# Designing a minibinder for a MarR family regulator

The target is a bacterial transcriptional regulator of the MarR family.

Target sequence: MPKDDDILLDLNQFFPYQLSILAQQVTEFIAKIYEKHGLTRTDWRVLAAVGFHGEISARDICKFTRLEKMPVSRAIAKLIRAGLLLQHPGSLDRRTNVLNLTSEGAKVHQHIIPLVKAQEERLLEGLSTQEREQLKALTVKLGQQLEVATK

Starting binder sequence: SDLEVLEEELREFLEQADGMTEAELDEIDLALAIFLEIQADDNPNFPEYVPYARELAQVLKDFLRDNPNPGPEDYEEVLRKQREVREKYAGRF

All structures and outcomes here are computed rather than measured, with each effect judged by comparing predicted interfaces.

## The central face of helix 2

What happens when the binder takes A31Q and F35I, both in its second helix?

Result: Predicted affinity decreases sharply. In the starting binder, Ala31 sits against target Arg74, while Phe35 covers target Lys69 and Met70 and makes a backbone hydrogen bond to Ser73. The mutant cannot be placed reliably on the target. Glutamine may crowd a tight spot, or isoleucine may be a poor substitute for a broad ring.

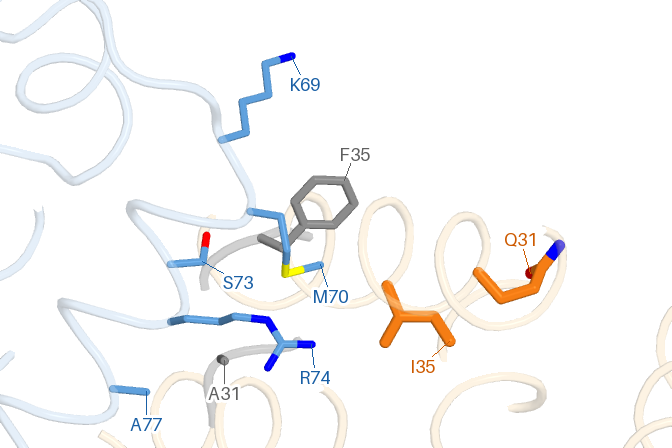
A31Q and F35I are overlaid on the earlier pose, with old side chains gray, new ones orange, and target Lys69, Met70, Ser73 and Arg74 blue. In every panel, a dashed line is a polar contact in that particular model; a bond that most other predictions lack is treated as absent in the text.

How does the starting design respond to I34A and F35Q on the same face?

Result: There is a large decrease in predicted affinity. Binder Ile34 originally nestles against target Ser73, Ile76 and Ala77, next to the binder's Phe35. Shrinking one side chain and making the other polar probably strips away too much hydrophobic surface, though there is no dependable pose to check.

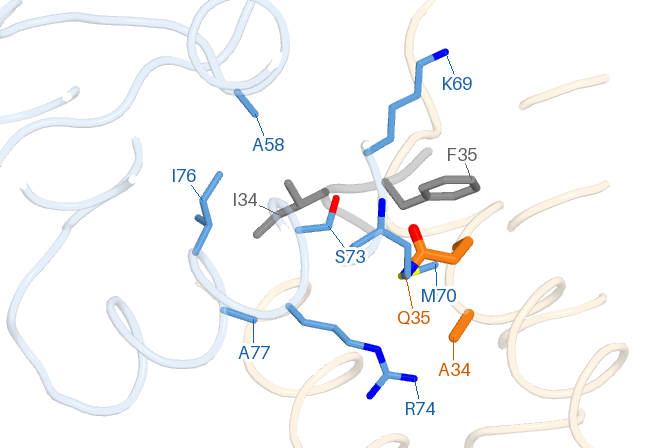
I34A and F35Q are overlaid on the earlier pose near target Lys69, Met70, Ser73, Ile76 and Ala77.

What about Q39N in helix 2, with R92Q in the binder's tail?

Result: Predicted affinity increases, making this the best design so far. The binder's shorter Asn39 keeps the hydrogen bond to target Lys69, and position 92 has no lasting contact in either form. Elsewhere, binder Asp26 gains a salt bridge to target Arg81, and binder Glu37 a hydrogen bond to the backbone of target Asn97. The helix may sit better, but neither swap can take sole credit. Both carry forward.

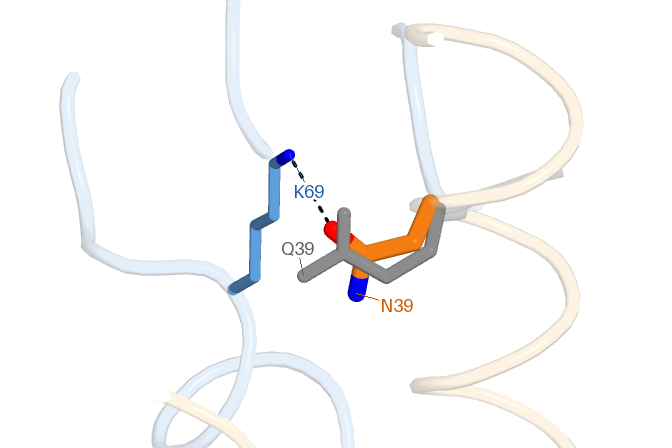
Q39N is shown beside target Lys69.

What comes of two larger side chains in helix 2, L30F and D42E?

Result: Predicted affinity decreases relative to the best design so far. Binder Phe30 touches target Ala77 and Ile80, as leucine does, so the ring finds no new partner. Binder Asp42 forms salt bridges with target Arg59 and Lys69, whereas Glu42 keeps only the bridge to Lys69. Its extra length may misplace the charge.

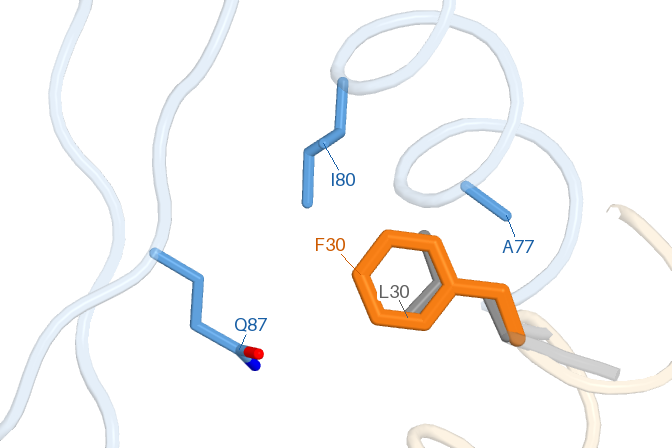
L30F appears with target Ala77, Ile80 and Gln87.

How does F35I fare alongside Q16E in helix 1 and A23E in helix 2?

Result: This combination decreases predicted affinity. Binder Ile35 still meets target Lys69 and Met70, but the backbone hydrogen bond to Ser73 is gone. Binder Glu23 turns a glancing contact with target Arg81 into a backbone hydrogen bond, while position 16 stays off the interface. The pose shifts, and salt bridges to target Arg74 and Arg81 disappear. Phenylalanine may help seat the helix, although its role is not isolated.

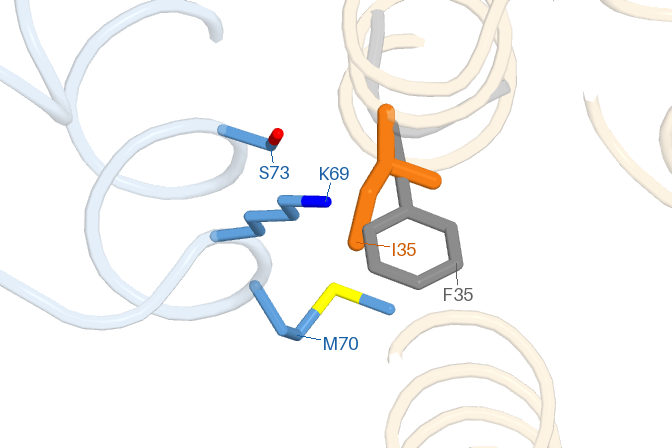
F35I is shown with target Lys69, Met70 and Ser73.

## Around target Arg74 and Arg81

What do E9R and Q16L in helix 1 do together with D41A in helix 2?

Result: Predicted affinity decreases. Binder Glu9 rests on target Met70 and pairs with Arg74, whereas Arg9 only grazes Met70. Binder Leu16 now brushes target Arg74, and Ala41 preserves the contact with target Arg59. The salt bridge to target Arg81 passes from binder Asp26 to Glu27. A plausible cost is making the binder more positive against an already basic surface.

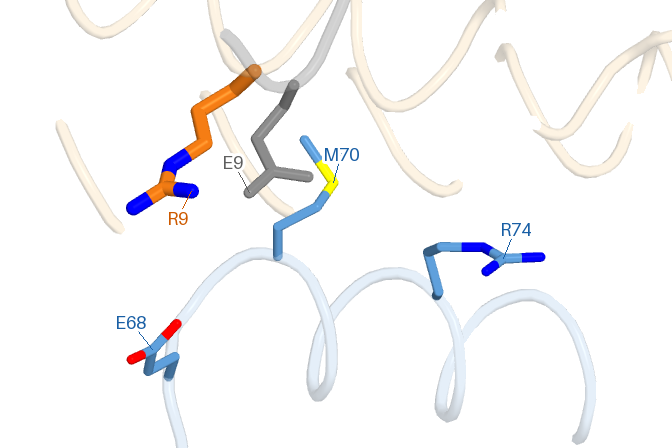
E9R is shown near target Glu68, Met70 and Arg74.

What if E9D shortens that acid while E27K reverses a charge in helix 2?

Result: Predicted affinity decreases steeply. Binder Asp9 keeps target Met70 but lacks the bridge to Arg74. Where binder Glu27 lies across target Ala77, Lys78 and Arg81, Lys27 retains only Arg81, bringing two positive charges together. Repulsion is a likely contributor, and binder Asp2 and Asp26 also lose their salt bridges.

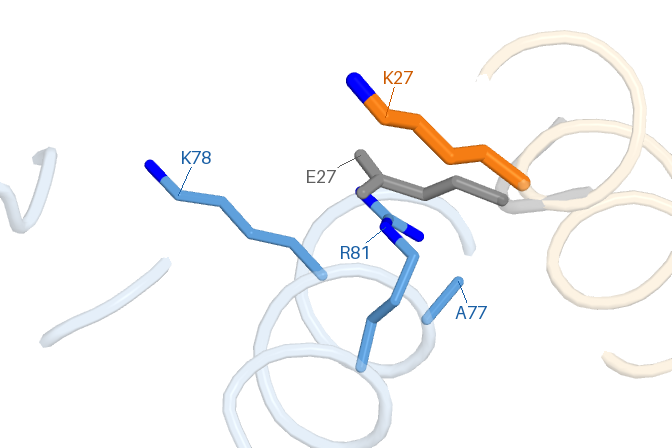
E27K appears beside target Ala77, Lys78 and Arg81.

Where does E9A lead, combined with L25Q in helix 2 and N43D in the following loop?

Result: Predicted affinity increases, and all three swaps join the best design so far. Binder Ala9 gives up the bridge to target Arg74 and scarcely reaches Met70, so that salt bridge appears dispensable. Binder positions 25 and 43 have no steady partners before or after. New packing forms elsewhere, with binder Asp26, Ala31 and Leu64 meeting target Arg81, Ser73 and Gln87, respectively. This may outweigh binder Glu37 losing its bond to the backbone of target Asn97.

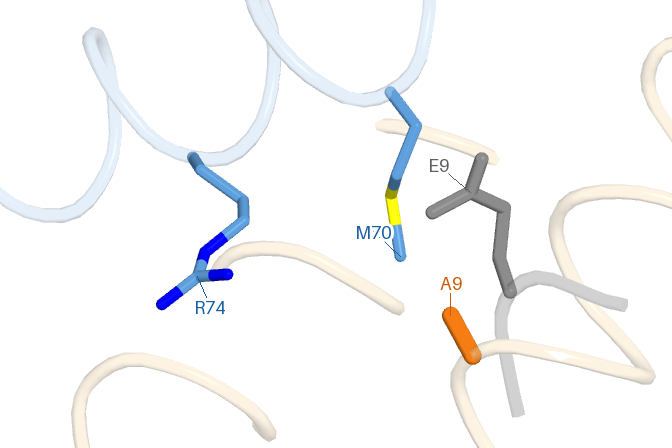
E9A is shown with target Met70 and Arg74.

What follows from F13D, D41Q and Y75F, spread over helices 1, 2 and 4?

Result: The mutant's predicted affinity decreases. Binder Asp13 replaces a faint touch on target Arg74 with a salt bridge, and neighboring Glu12 gains one too. Binder Gln41 makes fuller contact with target Arg59. However, binder Tyr75 lies against target Ile80 and Leu86 and hydrogen bonds to the Gln87 backbone, and in this mutant Phe75 does neither. The new bridges apparently do not compensate, though which swap disengages position 75 is unclear.

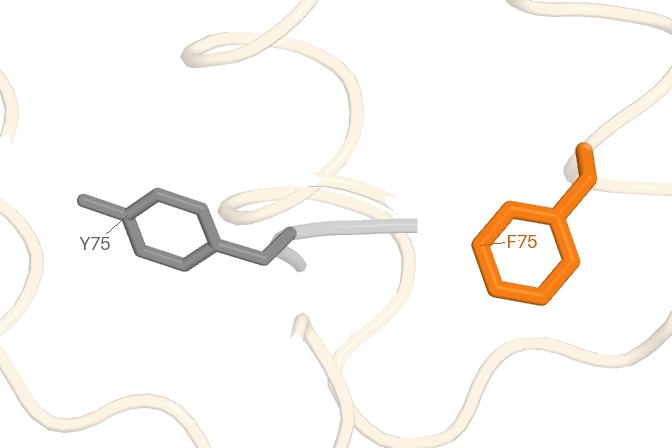
Y75F is shown with the old binder overlaid on the new pose and no target residue close enough to draw.

How do E27D in helix 2 and P70F in the loop before helix 4 play out?

Result: They bring a large decrease in predicted affinity. In the best design so far, binder Glu27 touches target Ala77 and Lys78 and forms a salt bridge with Arg81, while binder Pro70 leans on target His88. No trustworthy pose emerges for the mutant. Aspartate may be too short, or the loop may need proline's rigidity.

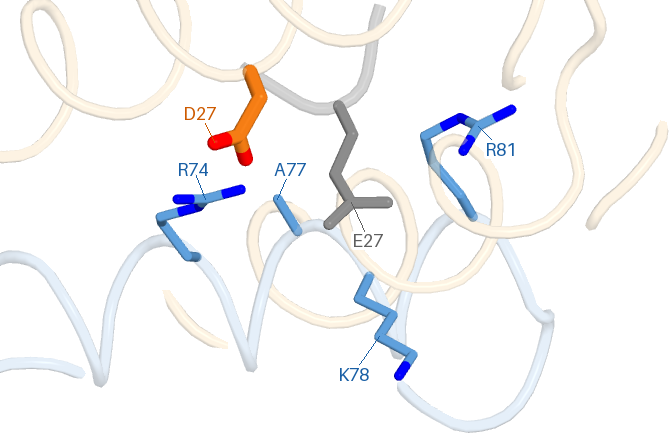
E27D is overlaid on the earlier pose beside target Arg74, Ala77, Lys78 and Arg81.

## Helix 2 and the loop facing target Pro89

What is the effect of D26V and A31N in helix 2, plus N67D in the loop?

Result: Predicted affinity decreases greatly. Binder Val26 loses aspartate's contact with target Arg81, and Asp67 loses a light touch on target Pro89. Binder Asn31 stays against target Ser73 and Arg74 and adds hydrogen bonds to both. Yet the pose shifts, breaking the backbone bond between binder Phe35 and target Ser73. Together with the A31Q mutant, this suggests that position 31 has little room to spare.

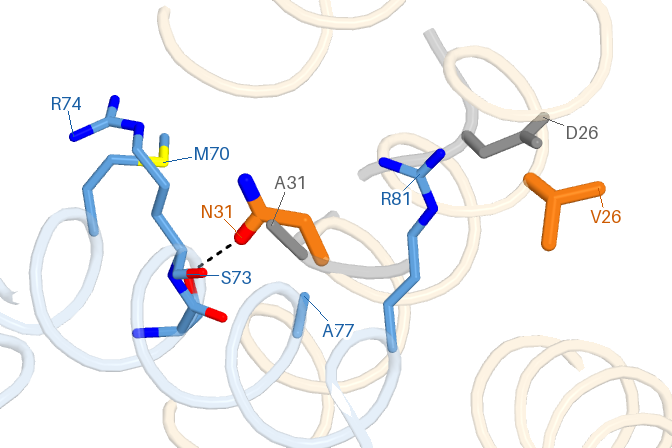
A31N and D26V are shown with target Met70, Ser73, Arg74, Ala77 and Arg81.

And if I38V trims helix 2 while N67Y puts a ring in the loop?

Result: A sharp decrease in predicted affinity follows. Binder Val38 keeps isoleucine's contacts with target Ala58, Arg59 and Lys69 but lacks its backbone hydrogen bond to Arg59. Binder Tyr67 no longer brushes target Pro89. Along helix 2, Asp26, Ala31 and Glu37 each lose a contact, despite some gains at the interface. The smaller valine may alter how the helix rests, but the loop swap could also be responsible.

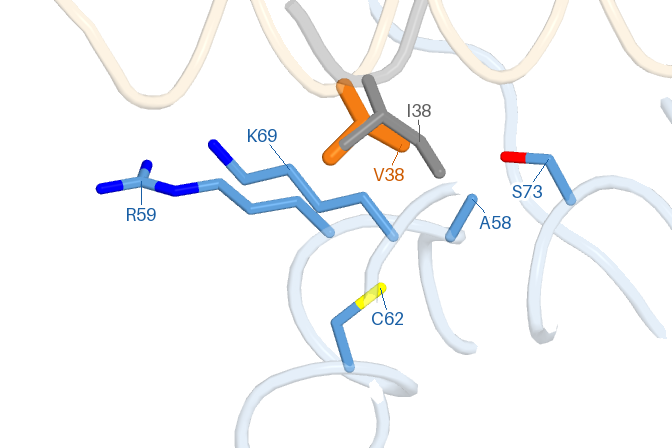
I38V appears among target Ala58, Arg59, Cys62, Lys69 and Ser73.

What happens with E27F in helix 2, P68Y in the loop and Y75R in helix 4?

Result: Predicted affinity decreases by a wide margin. The swaps remove the binder's acid facing target Arg81, its proline against target Pro89, and its aromatic ring on target Ile80 and Leu86. Each is a plausible loss, but the mutant's position is too uncertain to tell them apart.

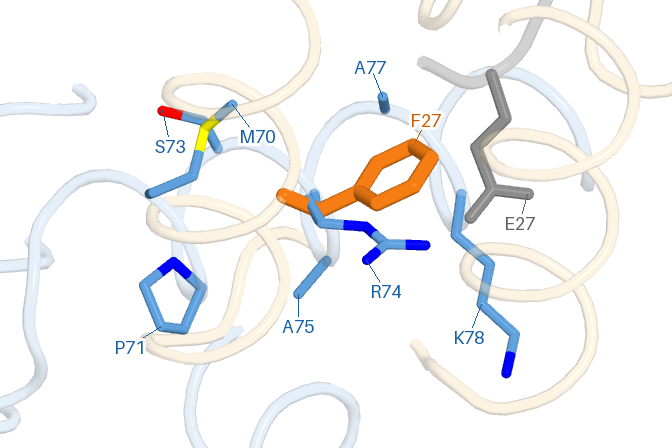
E27F is overlaid on the earlier pose near target Ser73, Arg74, Ala77 and Lys78.

## Around target Ile80 and Gln87, and the binder's outer surface

How does helix 2 respond to L30M and E37W?

Result: Predicted affinity is essentially unchanged, and neither swap is kept. Binder Met30 holds on to target Ala77 but loses Ile80. Binder Trp37 still lies against target Asn97, without glutamate's hydrogen bonds to Gln87 and Asn97. Those bonds may be replaceable, or a new contact between binder Val5 and target Met70 may offset the losses.

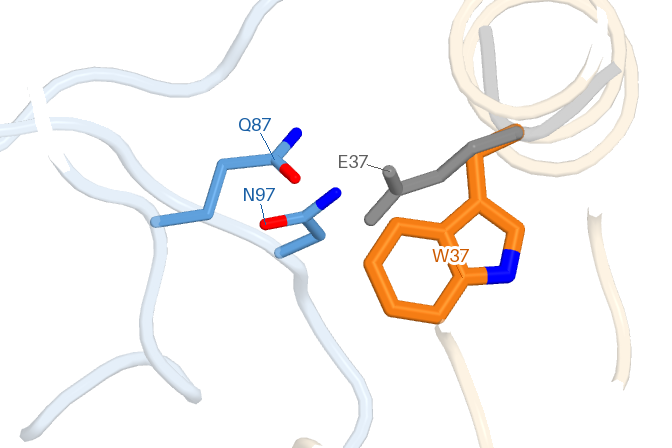
E37W is shown beside target Gln87 and Asn97.

What does Y75F do in the company of I28F in helix 2 and E84R in helix 4?

Result: Predicted affinity increases, and this mutant becomes the best design so far. Binder Phe28 takes over isoleucine's contact with target Arg74, while position 84 remains off the interface. Without the hydroxyl, binder Phe75 loses the hydrogen bond to target Gln87, but this time it packs against Ile80, Leu86 and Gln87. Binder Val5 also reaches target Met70. The two Y75F mutants suggest that keeping the ring seated matters more than the hydroxyl, and that this depends on the accompanying swaps.

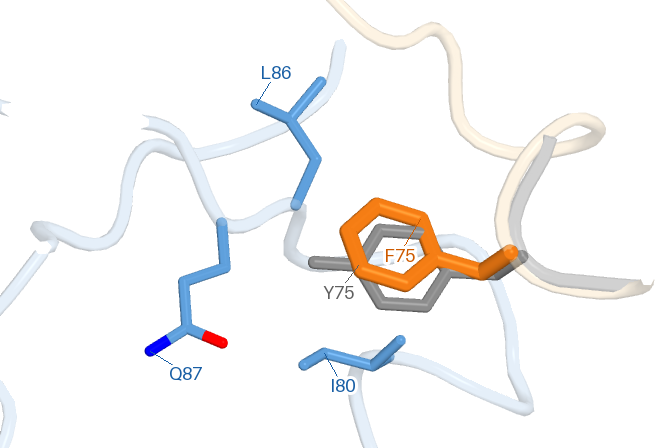
Y75F appears with target Ile80, Leu86 and Gln87.

What about S1G at the binder's tip, E7F in helix 1 and D29Q in helix 2?

Result: Predicted affinity decreases sharply. None of these positions steadily touches the target before or after, so their own contacts do not explain the outcome. Farther away, binder Pro72 and Leu79 lose target Thr102 and Arg81, respectively, hinting at an indirect effect on helix 4.

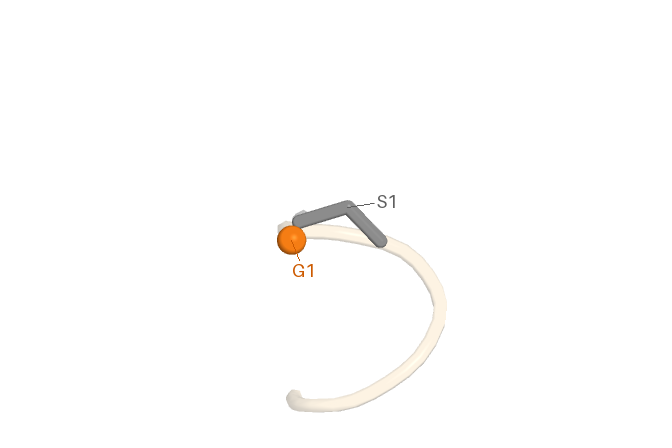
S1G is shown with no target residue close enough to draw.

How does L30M fare with A23V in the same helix and P68Q in the loop?

Result: The decrease in predicted affinity is large. Binder Val23 trades a backbone hydrogen bond to target Arg81 for simple packing, and Met30 again loses target Ile80. Binder Gln68 leaves target Pro89 and hydrogen bonds to Arg94. Binder Asp26, Glu27 and Pro72 also shed contacts. Because L30M is tolerated alongside E37W, suspicion falls more on the other swaps or on the combination.

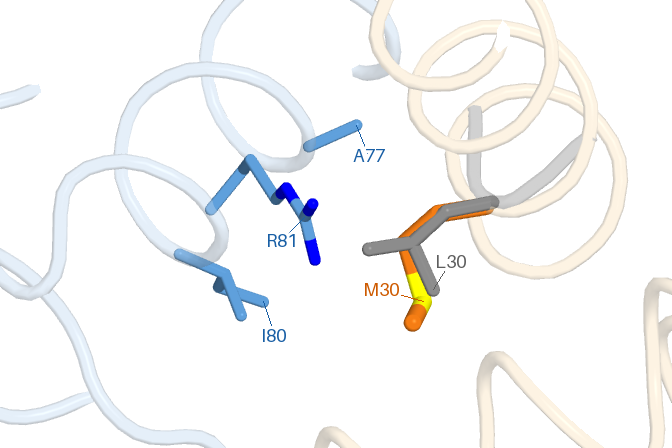
L30M is shown near target Ala77, Ile80 and Arg81.

## The whole interface

The best design overall carries E9A, L25Q, I28F, Q39N, N43D, Y75F, E84R and R92Q, and its predicted affinity is far higher than the starting binder's.

Final sequence: SDLEVLEEALREFLEQADGMTEAEQDEFDLALAIFLEINADDDPNFPEYVPYARELAQVLKDFLRDNPNPGPEDFEEVLRKQRRVREKYAGQF

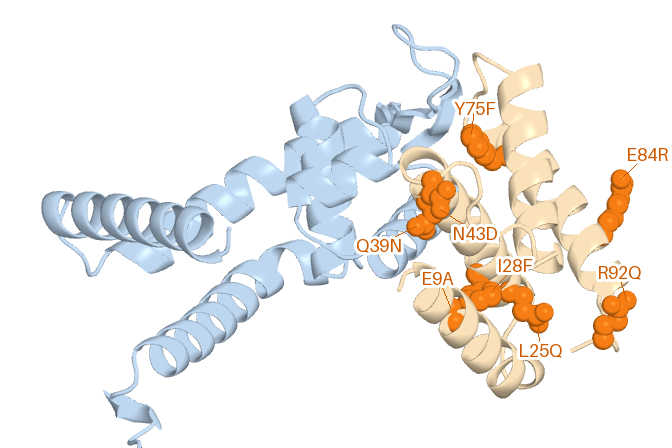
The final complex shows the target in pale blue and the binder in pale orange, with side chains that differ from the start as orange spheres.

Since every mutant combines swaps, the lessons for single positions are inferences. The predictions favor a hydrophobic face on binder helix 2, laid along the target from Lys69 to Ile80. That face uses aliphatic side chains at 30, 34 and 38, a small alanine at 31 and an aromatic ring at 35.

Around it, they favor acidic and polar partners for the target's basic residues. Binder Glu27 pairs with target Arg81, binder Asp42 with target Arg59 and Lys69, and binder Asp2 and Asn39 with that same lysine. A second patch sets binder Pro68, Pro70 and Pro72 against target Pro89, His88 and Thr102, with an aromatic residue at binder position 75 covering target Ile80 and Leu86.

The predictions argue against enlarging binder position 31, shrinking 34 or 38, removing the ring at 35, replacing Pro68 or Pro70, and putting positive charge at 9 or 27. Extra salt bridges and hydrogen bonds do not guarantee higher predicted affinity, and the favored designs keep both helix 2 and the second patch seated on the target.